The target was a Nudix hydrolase domain-containing protein from Nitrobacteraceae, possibly a single domain of it, with the sequence: MKYKQFAALPFRVEASELSILLITTRRKRRWSVPKGSPMLCKRPHRVAAIEAYEEAGLRGKIGRQALGRFKHSKRKGKRRILCEVALYPLQVKKQHGRFPERGQRKLIWLPASQAARRVHRGKLRRLIESFARVHAKRH

The starting binder was a 113-residue nanobody: QVQLQESGGGLVQAGGSLRLSCAASGNIFSLLAMGWYRQAPGKEREFVAAIFFYGSTKYADSVKGRFTISRDNAKNTVYLQMNSLKPEDTAVYYCASYNERYWGQGTQVTVSS

Folding the sequences together gives this model.
Amino acid sequence: MKYKQFAALPFRVEASELSILLITTRRKRRWSVPKGSPMLCKRPHRVAAIEAYEEAGLRGKIGRQALGRFKHSKRKGKRRILCEVALYPLQVKKQHGRFPERGQRKLIWLPASQAARRVHRGKLRRLIESFARVHAKRH
Amino acid sequence: QVQLQESGGGLVQAGGSLRLSCAASGNIFSLLAMGWYRQAPGKEREFVAAIFFYGSTKYADSVKGRFTISRDNAKNTVYLQMNSLKPEDTAVYYCASYNERYWGQGTQVTVSS
């Protein structure tokens, strides 16, 4: 059985430049995106938005449709489990300096191409690249 | 870590009022969005109300206009004022963080006809 998670791809556009916010994972300090497990009373895109605030202090407009999915291994006890992560676009409107998990992770804004190269997971990189390509066609 | 404890439940007649309290521990309470959920016998747990650290609130349609969520960050406490209670409001009420990671043990509210 695959476990499900929901992630936000935080982005902003300033002076026509698309930037992506990445965060490090806590244990291996790999560059990735905010994500979390299903919630009882929340749709997947809402979970992604909530986790973006909890982990990175971000608020904004979350898209209802996933950009795609990527896989991630998670430790549970002595076993590694496979998680499927659905990725939702989050247009960041506010970045808070104080938030619940402040100090647990590094945060960095990067131009979208640099963000894609920084992430460890190849499928996540391809999702960022695809998002940037679609954005460029519309702008 | 956050620990949550509800109080204020009980038996009340229809049309009456109750105020629930939820005492929280931990140093990040003021940064959390907090909520109330409820579970009636034989039903799934459902959302009731939420309050965000910036003061905004959110309510389930079934309780709008009757229930009011509030918080006191100095006391690490969240409240649910329940007015115009109906028998269908009978449930165990849970305090929780809005991200559903931290849960209280619940307090019973029973609304008699």

The site centred on a target helix carrying I50, E51, Y53, E54 and E55, together with R59 on a strand and two loops, M39 to K42 and R98 to E101. All structures and binding effects described here were predicted by computation, and none was measured.

In the starting model, the binder's CDR3 reached the acidic helix and the target's K42 loop, where the framework residues Y37, F47 and W103 joined it. CDR1 lay against the loop around target P100, and CDR2 met target Y53, R59 and H96. Each mutant was made from, and compared with, the best design at that point, called the template.

R101F, in the binder's CDR3, scored far below the starting template. The arginine had formed salt bridges with target E51 and E101, and with phenylalanine there the nanobody could not be placed reliably on the target. A neutral ring offers little to a cluster of carboxylates, so the lost charge pairing was the likely cause.

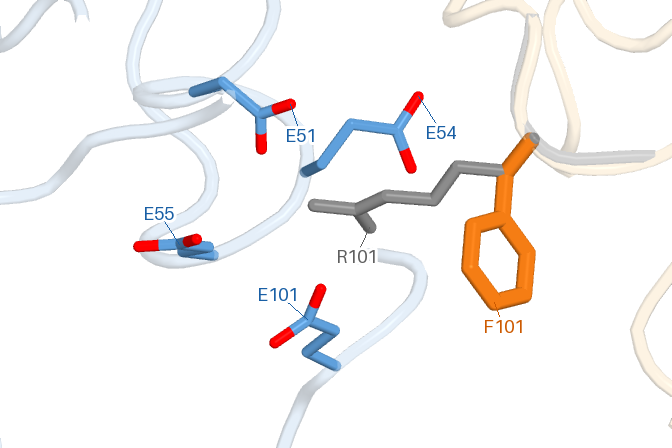
R101F is overlaid on the template's pose near target E51, E54, E55 and E101, with the old side chain gray, the new one orange and target residues blue. These views use one predicted model apiece and draw its polar contacts as dashes; the description keeps to bonds found in a majority of the models.

Y98R, also in CDR3, was predicted to be strongly deleterious. The tyrosine had rested against target K42 and I50 while making a backbone hydrogen bond to K42. The mutant gave no trustworthy binding mode. Presumably arginine both removed a flat, nonpolar surface and brought a positive charge too close to the lysine.

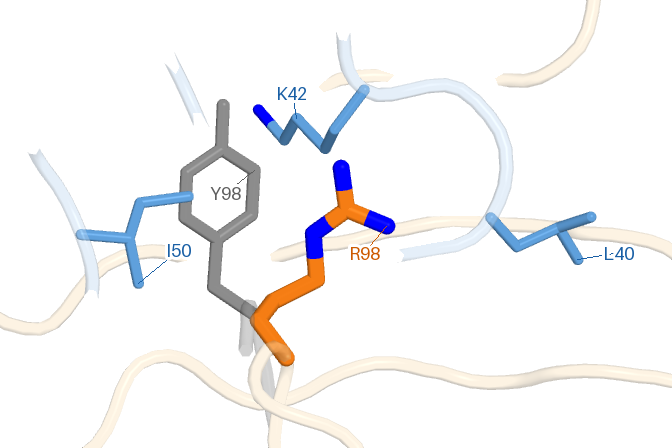
Y98R is shown with target L40, K42 and I50.

In CDR2, F53P scored above the template. The phenylalanine had touched target Y53 and H96, whereas proline kept only the contact with Y53. A lost contact hardly explains a gain, but proline restricts the backbone and may have held the loop in a shape that suited the site. This mutant became the template.

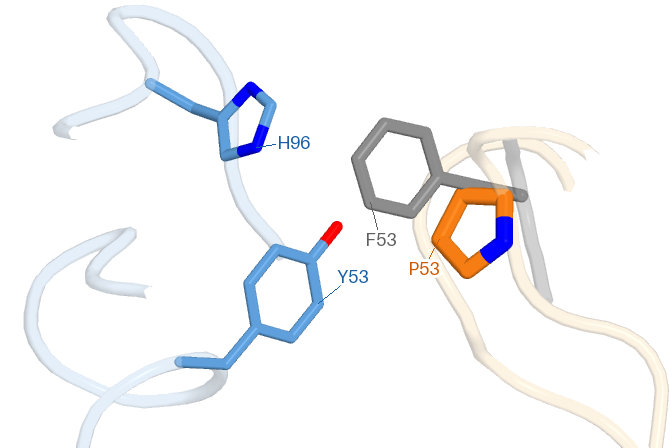
F53P is shown beside target Y53 and H96.

Back in CDR3, Y98N scored below the new template. Asparagine kept the backbone hydrogen bond to target K42 and added another to the same residue, but gave up the ring's packing against K42 and I50. Binder Y54 also shifted from target R59 to H96. The extra polar contact apparently did not pay for the nonpolar surface left uncovered.

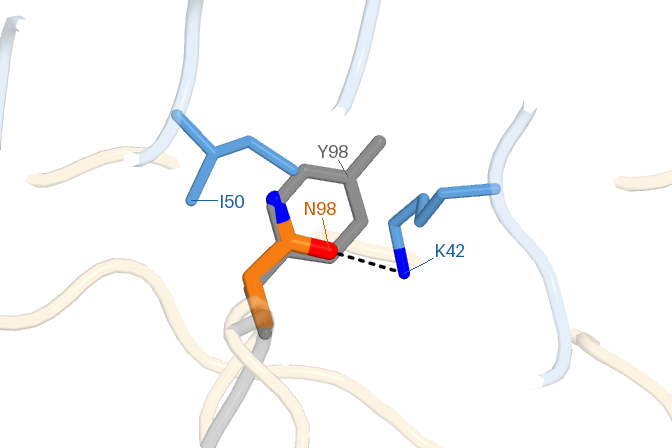
Y98N appears with target K42 and I50.

The CDR2 change P53G was predicted to be deleterious. Where proline had leaned on target Y53, glycine made no lasting contact. Binder Y54 picked up contacts with target Y53 and H96, but binder L31 lost its backbone hydrogen bond to that tyrosine. Glycine is the most flexible residue, so the result fitted the idea that proline's stiffness helped, although its small packing surface could have mattered too.

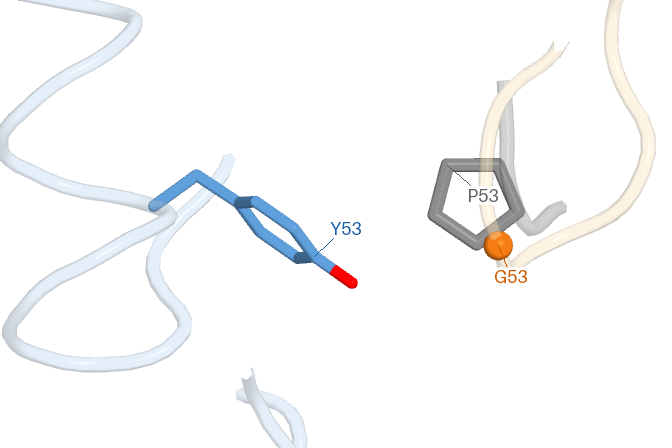
P53G is drawn next to target Y53.

E100Q, in CDR3, scored far below the template. The glutamate had formed a salt bridge with target K42 and hydrogen bonds to the backbone of L40 and C41. Glutamine still lay against target M39 and L40 and kept the L40 bond, but the salt bridge and the C41 bond disappeared. Among other shifts, binder Y37 let go of target C41 and K42, and binder Y54 left R59. Since the two side chains are nearly the same shape, the negative charge was probably what this loop required.

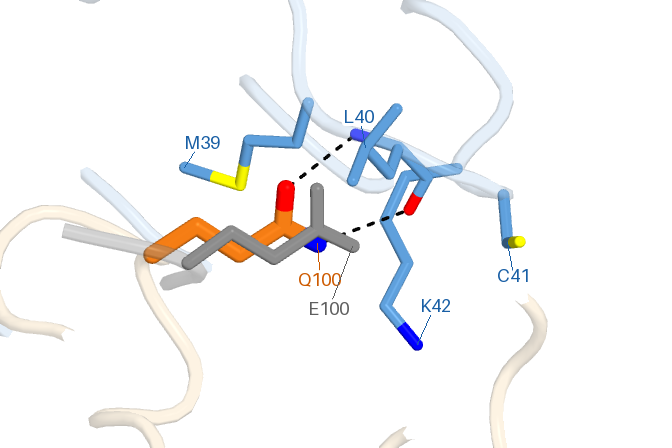
E100Q is shown with target M39, L40, C41 and K42.

For Y54H in CDR2, the prediction was strongly deleterious. Tyrosine had packed against target R59, while histidine found no stable partner. Binder P53 also came away from target Y53, and binder Y37 and E100 lost contacts with C41. An electron-rich aromatic face pairs well with arginine, and the smaller, more polar imidazole was probably a poor substitute.

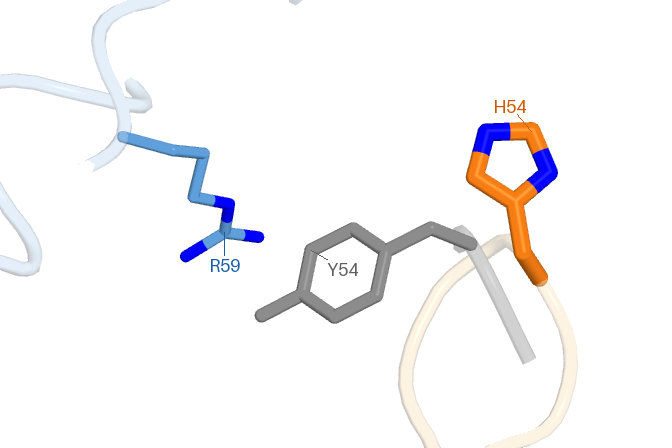
Y54H appears beside target R59.

Y98W, in CDR3, was predicted to be neutral, and the template kept its tyrosine. Tryptophan reproduced both the backbone hydrogen bond to target K42 and the packing against K42 and I50. Set beside the arginine and asparagine mutants, this suggested that the position needed an aromatic surface, with no particular need for the hydroxyl and no reward for a larger ring.

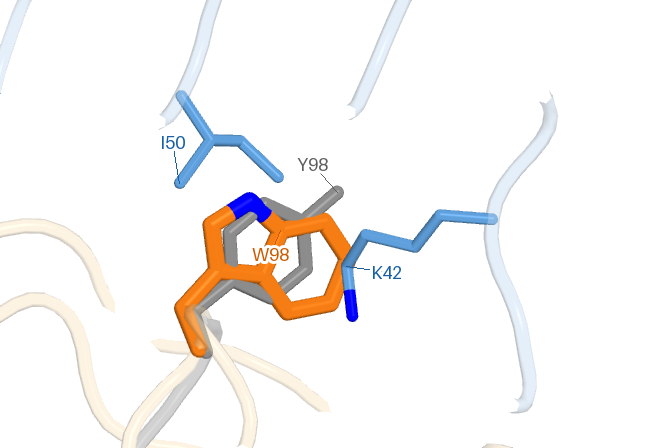
Y98W is drawn with target K42 and I50.

With P53R in CDR2, the binder scored far below the template. Arginine replaced proline's packing against target Y53 with hydrogen bonds to that residue and to the backbone of target R98. Meanwhile binder Y54 moved from target R59 to H96, and binder Y37 and E100 lost contacts with C41. The long, flexible side chain seems to have made its new bonds at the expense of the surrounding fit, and its charge may have sat poorly near the target's arginines.

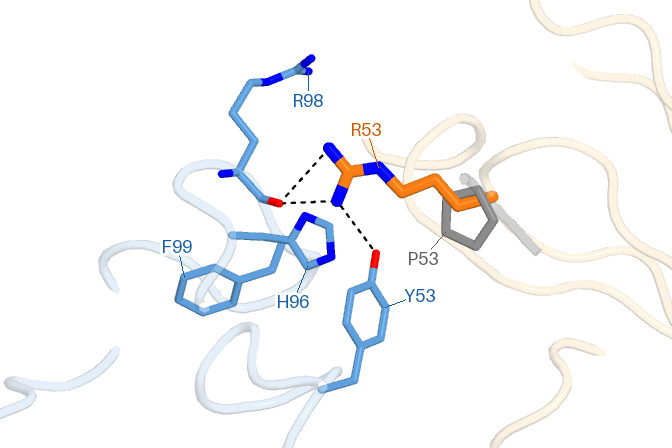
P53R is shown among target Y53, H96, R98 and F99.

N99S, in CDR3, was predicted to be beneficial. Asparagine had simply rested against target E54, and serine kept that contact while adding a hydrogen bond. A short hydroxyl side chain is a good donor to a nearby carboxylate, which plausibly explained the gain. There were other adjustments, however: binder Y54 gained packing and a hydrogen bond with target H96, binder Y37 moved from target C41 to L40, and binder E100 lost its C41 bond. N99S joined F53P in the template.

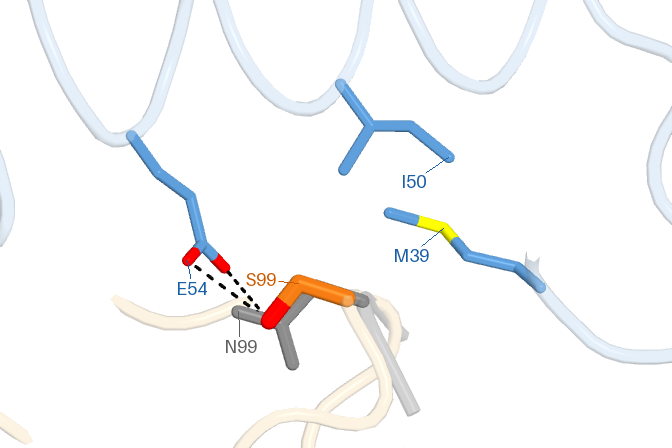
N99S appears with target M39, I50 and E54.

In CDR1, I28F scored below this template. Both side chains lay against target P100, and the mutant even gained a salt bridge between binder R101 and target E55. The contacts therefore did not explain the drop.

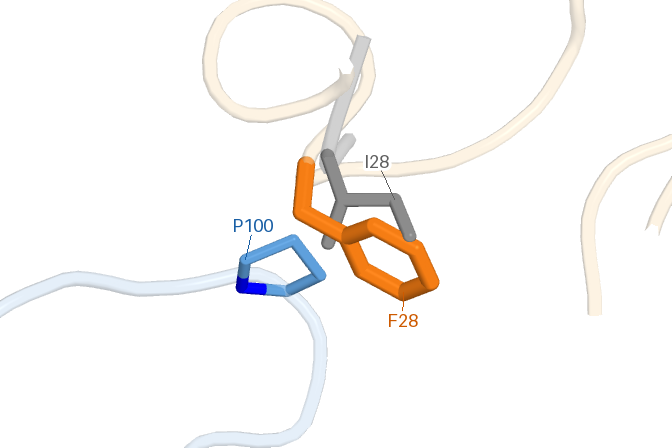
I28F is drawn beside target P100.

The nearby change L32N was predicted to be highly deleterious. Asparagine still reached target P100, as leucine had, but binder Y54 lost its packing against target R59, and binder S99 its packing against E54. A proline ring offers an amide no hydrogen-bonding partner, so the nonpolar leucine probably matched it better and may have helped seat the neighbouring loops.

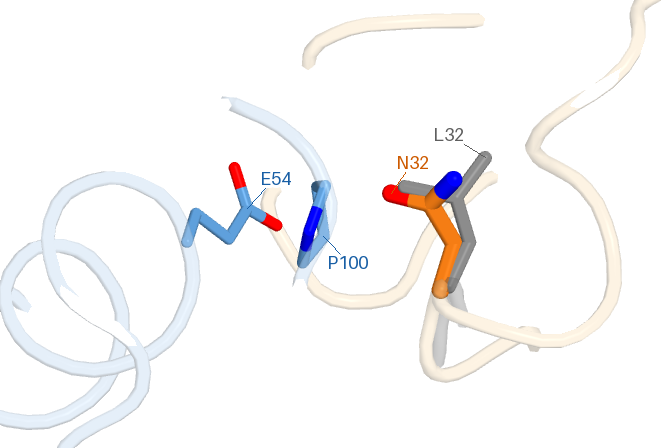
L32N is shown with target E54 and P100.

Y98D, in CDR3, scored far below the template. In place of the tyrosine's fit against target K42 and I50, there was no convincing model of the complex. Aspartate might have been expected to pair with the lysine, but binder E100 already did so, and a short carboxylate is ill suited to covering an isoleucine on an acidic helix. With both charges having fared badly here, the missing ring was the simplest common explanation.

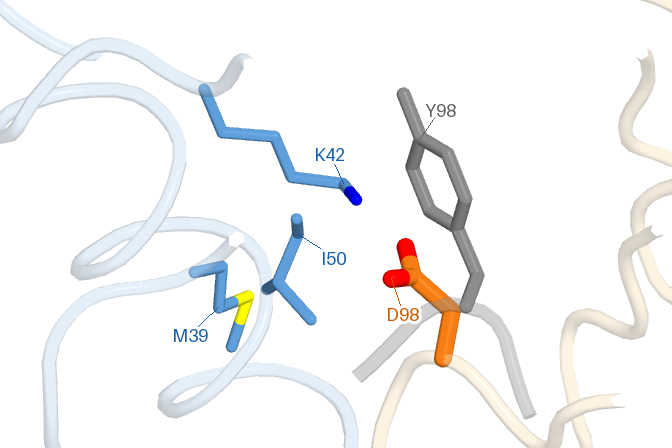
Y98D is overlaid on the template's pose near target M39, K42 and I50.

The CDR2 mutant Y54W scored above the template. Tyrosine had contacted target R59 and H96, with a hydrogen bond to the latter. Tryptophan gave up H96 and spanned target R59 and Y53 instead. The order of histidine, then tyrosine, then tryptophan suggested that a broader aromatic face suited this patch. Y54W was carried forward.

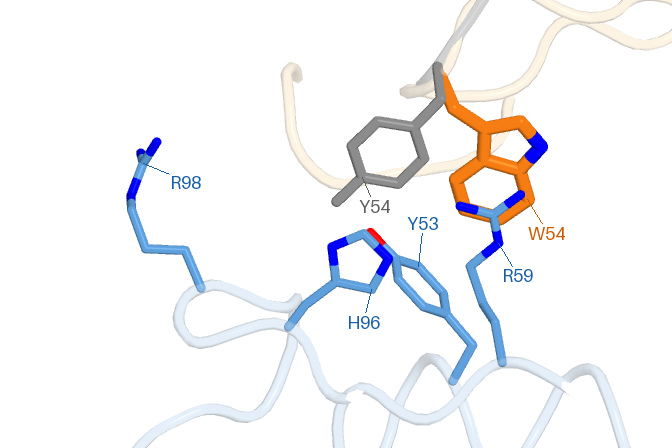
Y54W appears among target Y53, R59, H96 and R98.

S30G, in CDR1, scored about level with the template and was not kept. Serine had only grazed target R98, and glycine made no persistent contact. Binder I28 also slipped off target P100 without evident cost, so this edge of the interface probably contributed little.

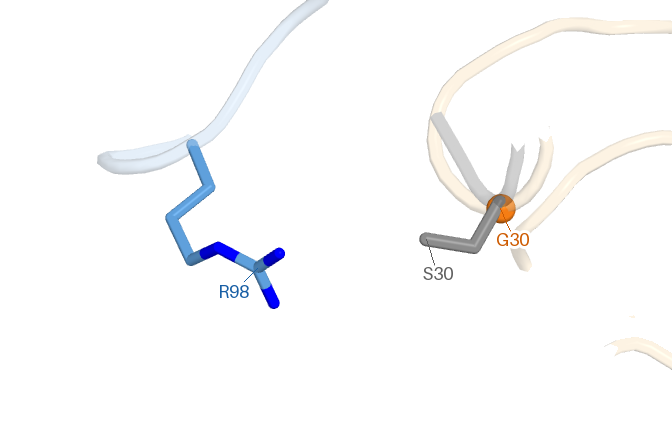
S30G is drawn near target R98.

The best design overall combined F53P, Y54W and N99S. It scored far above the starting nanobody, and its interface was modelled with confidence. Its sequence was: QVQLQESGGGLVQAGGSLRLSCAASGNIFSLLAMGWYRQAPGKEREFVAAIFPWGSTKYADSVKGRFTISRDNAKNTVYLQMNSLKPEDTAVYYCASYSERYWGQGTQVTVSS

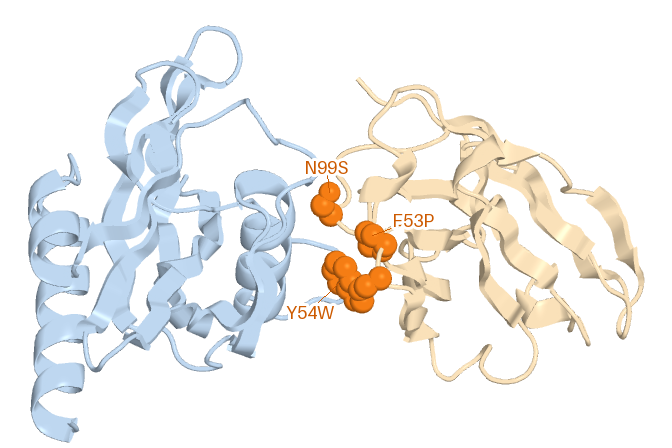
The final complex is shown with the target pale blue, the binder pale orange and the side chains changed by F53P, Y54W and N99S as orange spheres.

Taken together, the predictions favored a CDR3 that matched the target's charges locally: arginine at binder position 101 for target E51, E54 and E101, and glutamate at binder position 100 for K42 and the backbone of its loop. Beside these, they preferred a small hydrogen-bond donor at binder position 99, facing target E54, and tyrosine or tryptophan at 98, covering target K42 and I50. In CDR2 they favored proline at 53 and a large aromatic at 54, against target Y53 and R59. In CDR1 they favored aliphatic side chains at 28 and 32, around target P100. Binder L31 and the framework residues Y37, R45, F47 and W103 also lined the final interface, but were never varied.

The changes to avoid, by these predictions, were removing the charge at binder position 100 or 101, putting a charged or small polar residue at 98, and introducing glycine or arginine at 53, histidine at 54, asparagine at 32 or phenylalanine at 28. New hydrogen bonds alone were a poor guide: the one from binder S99 accompanied a gain when the residue kept its packing, whereas those that replaced packing at 53 and 98 came with a loss.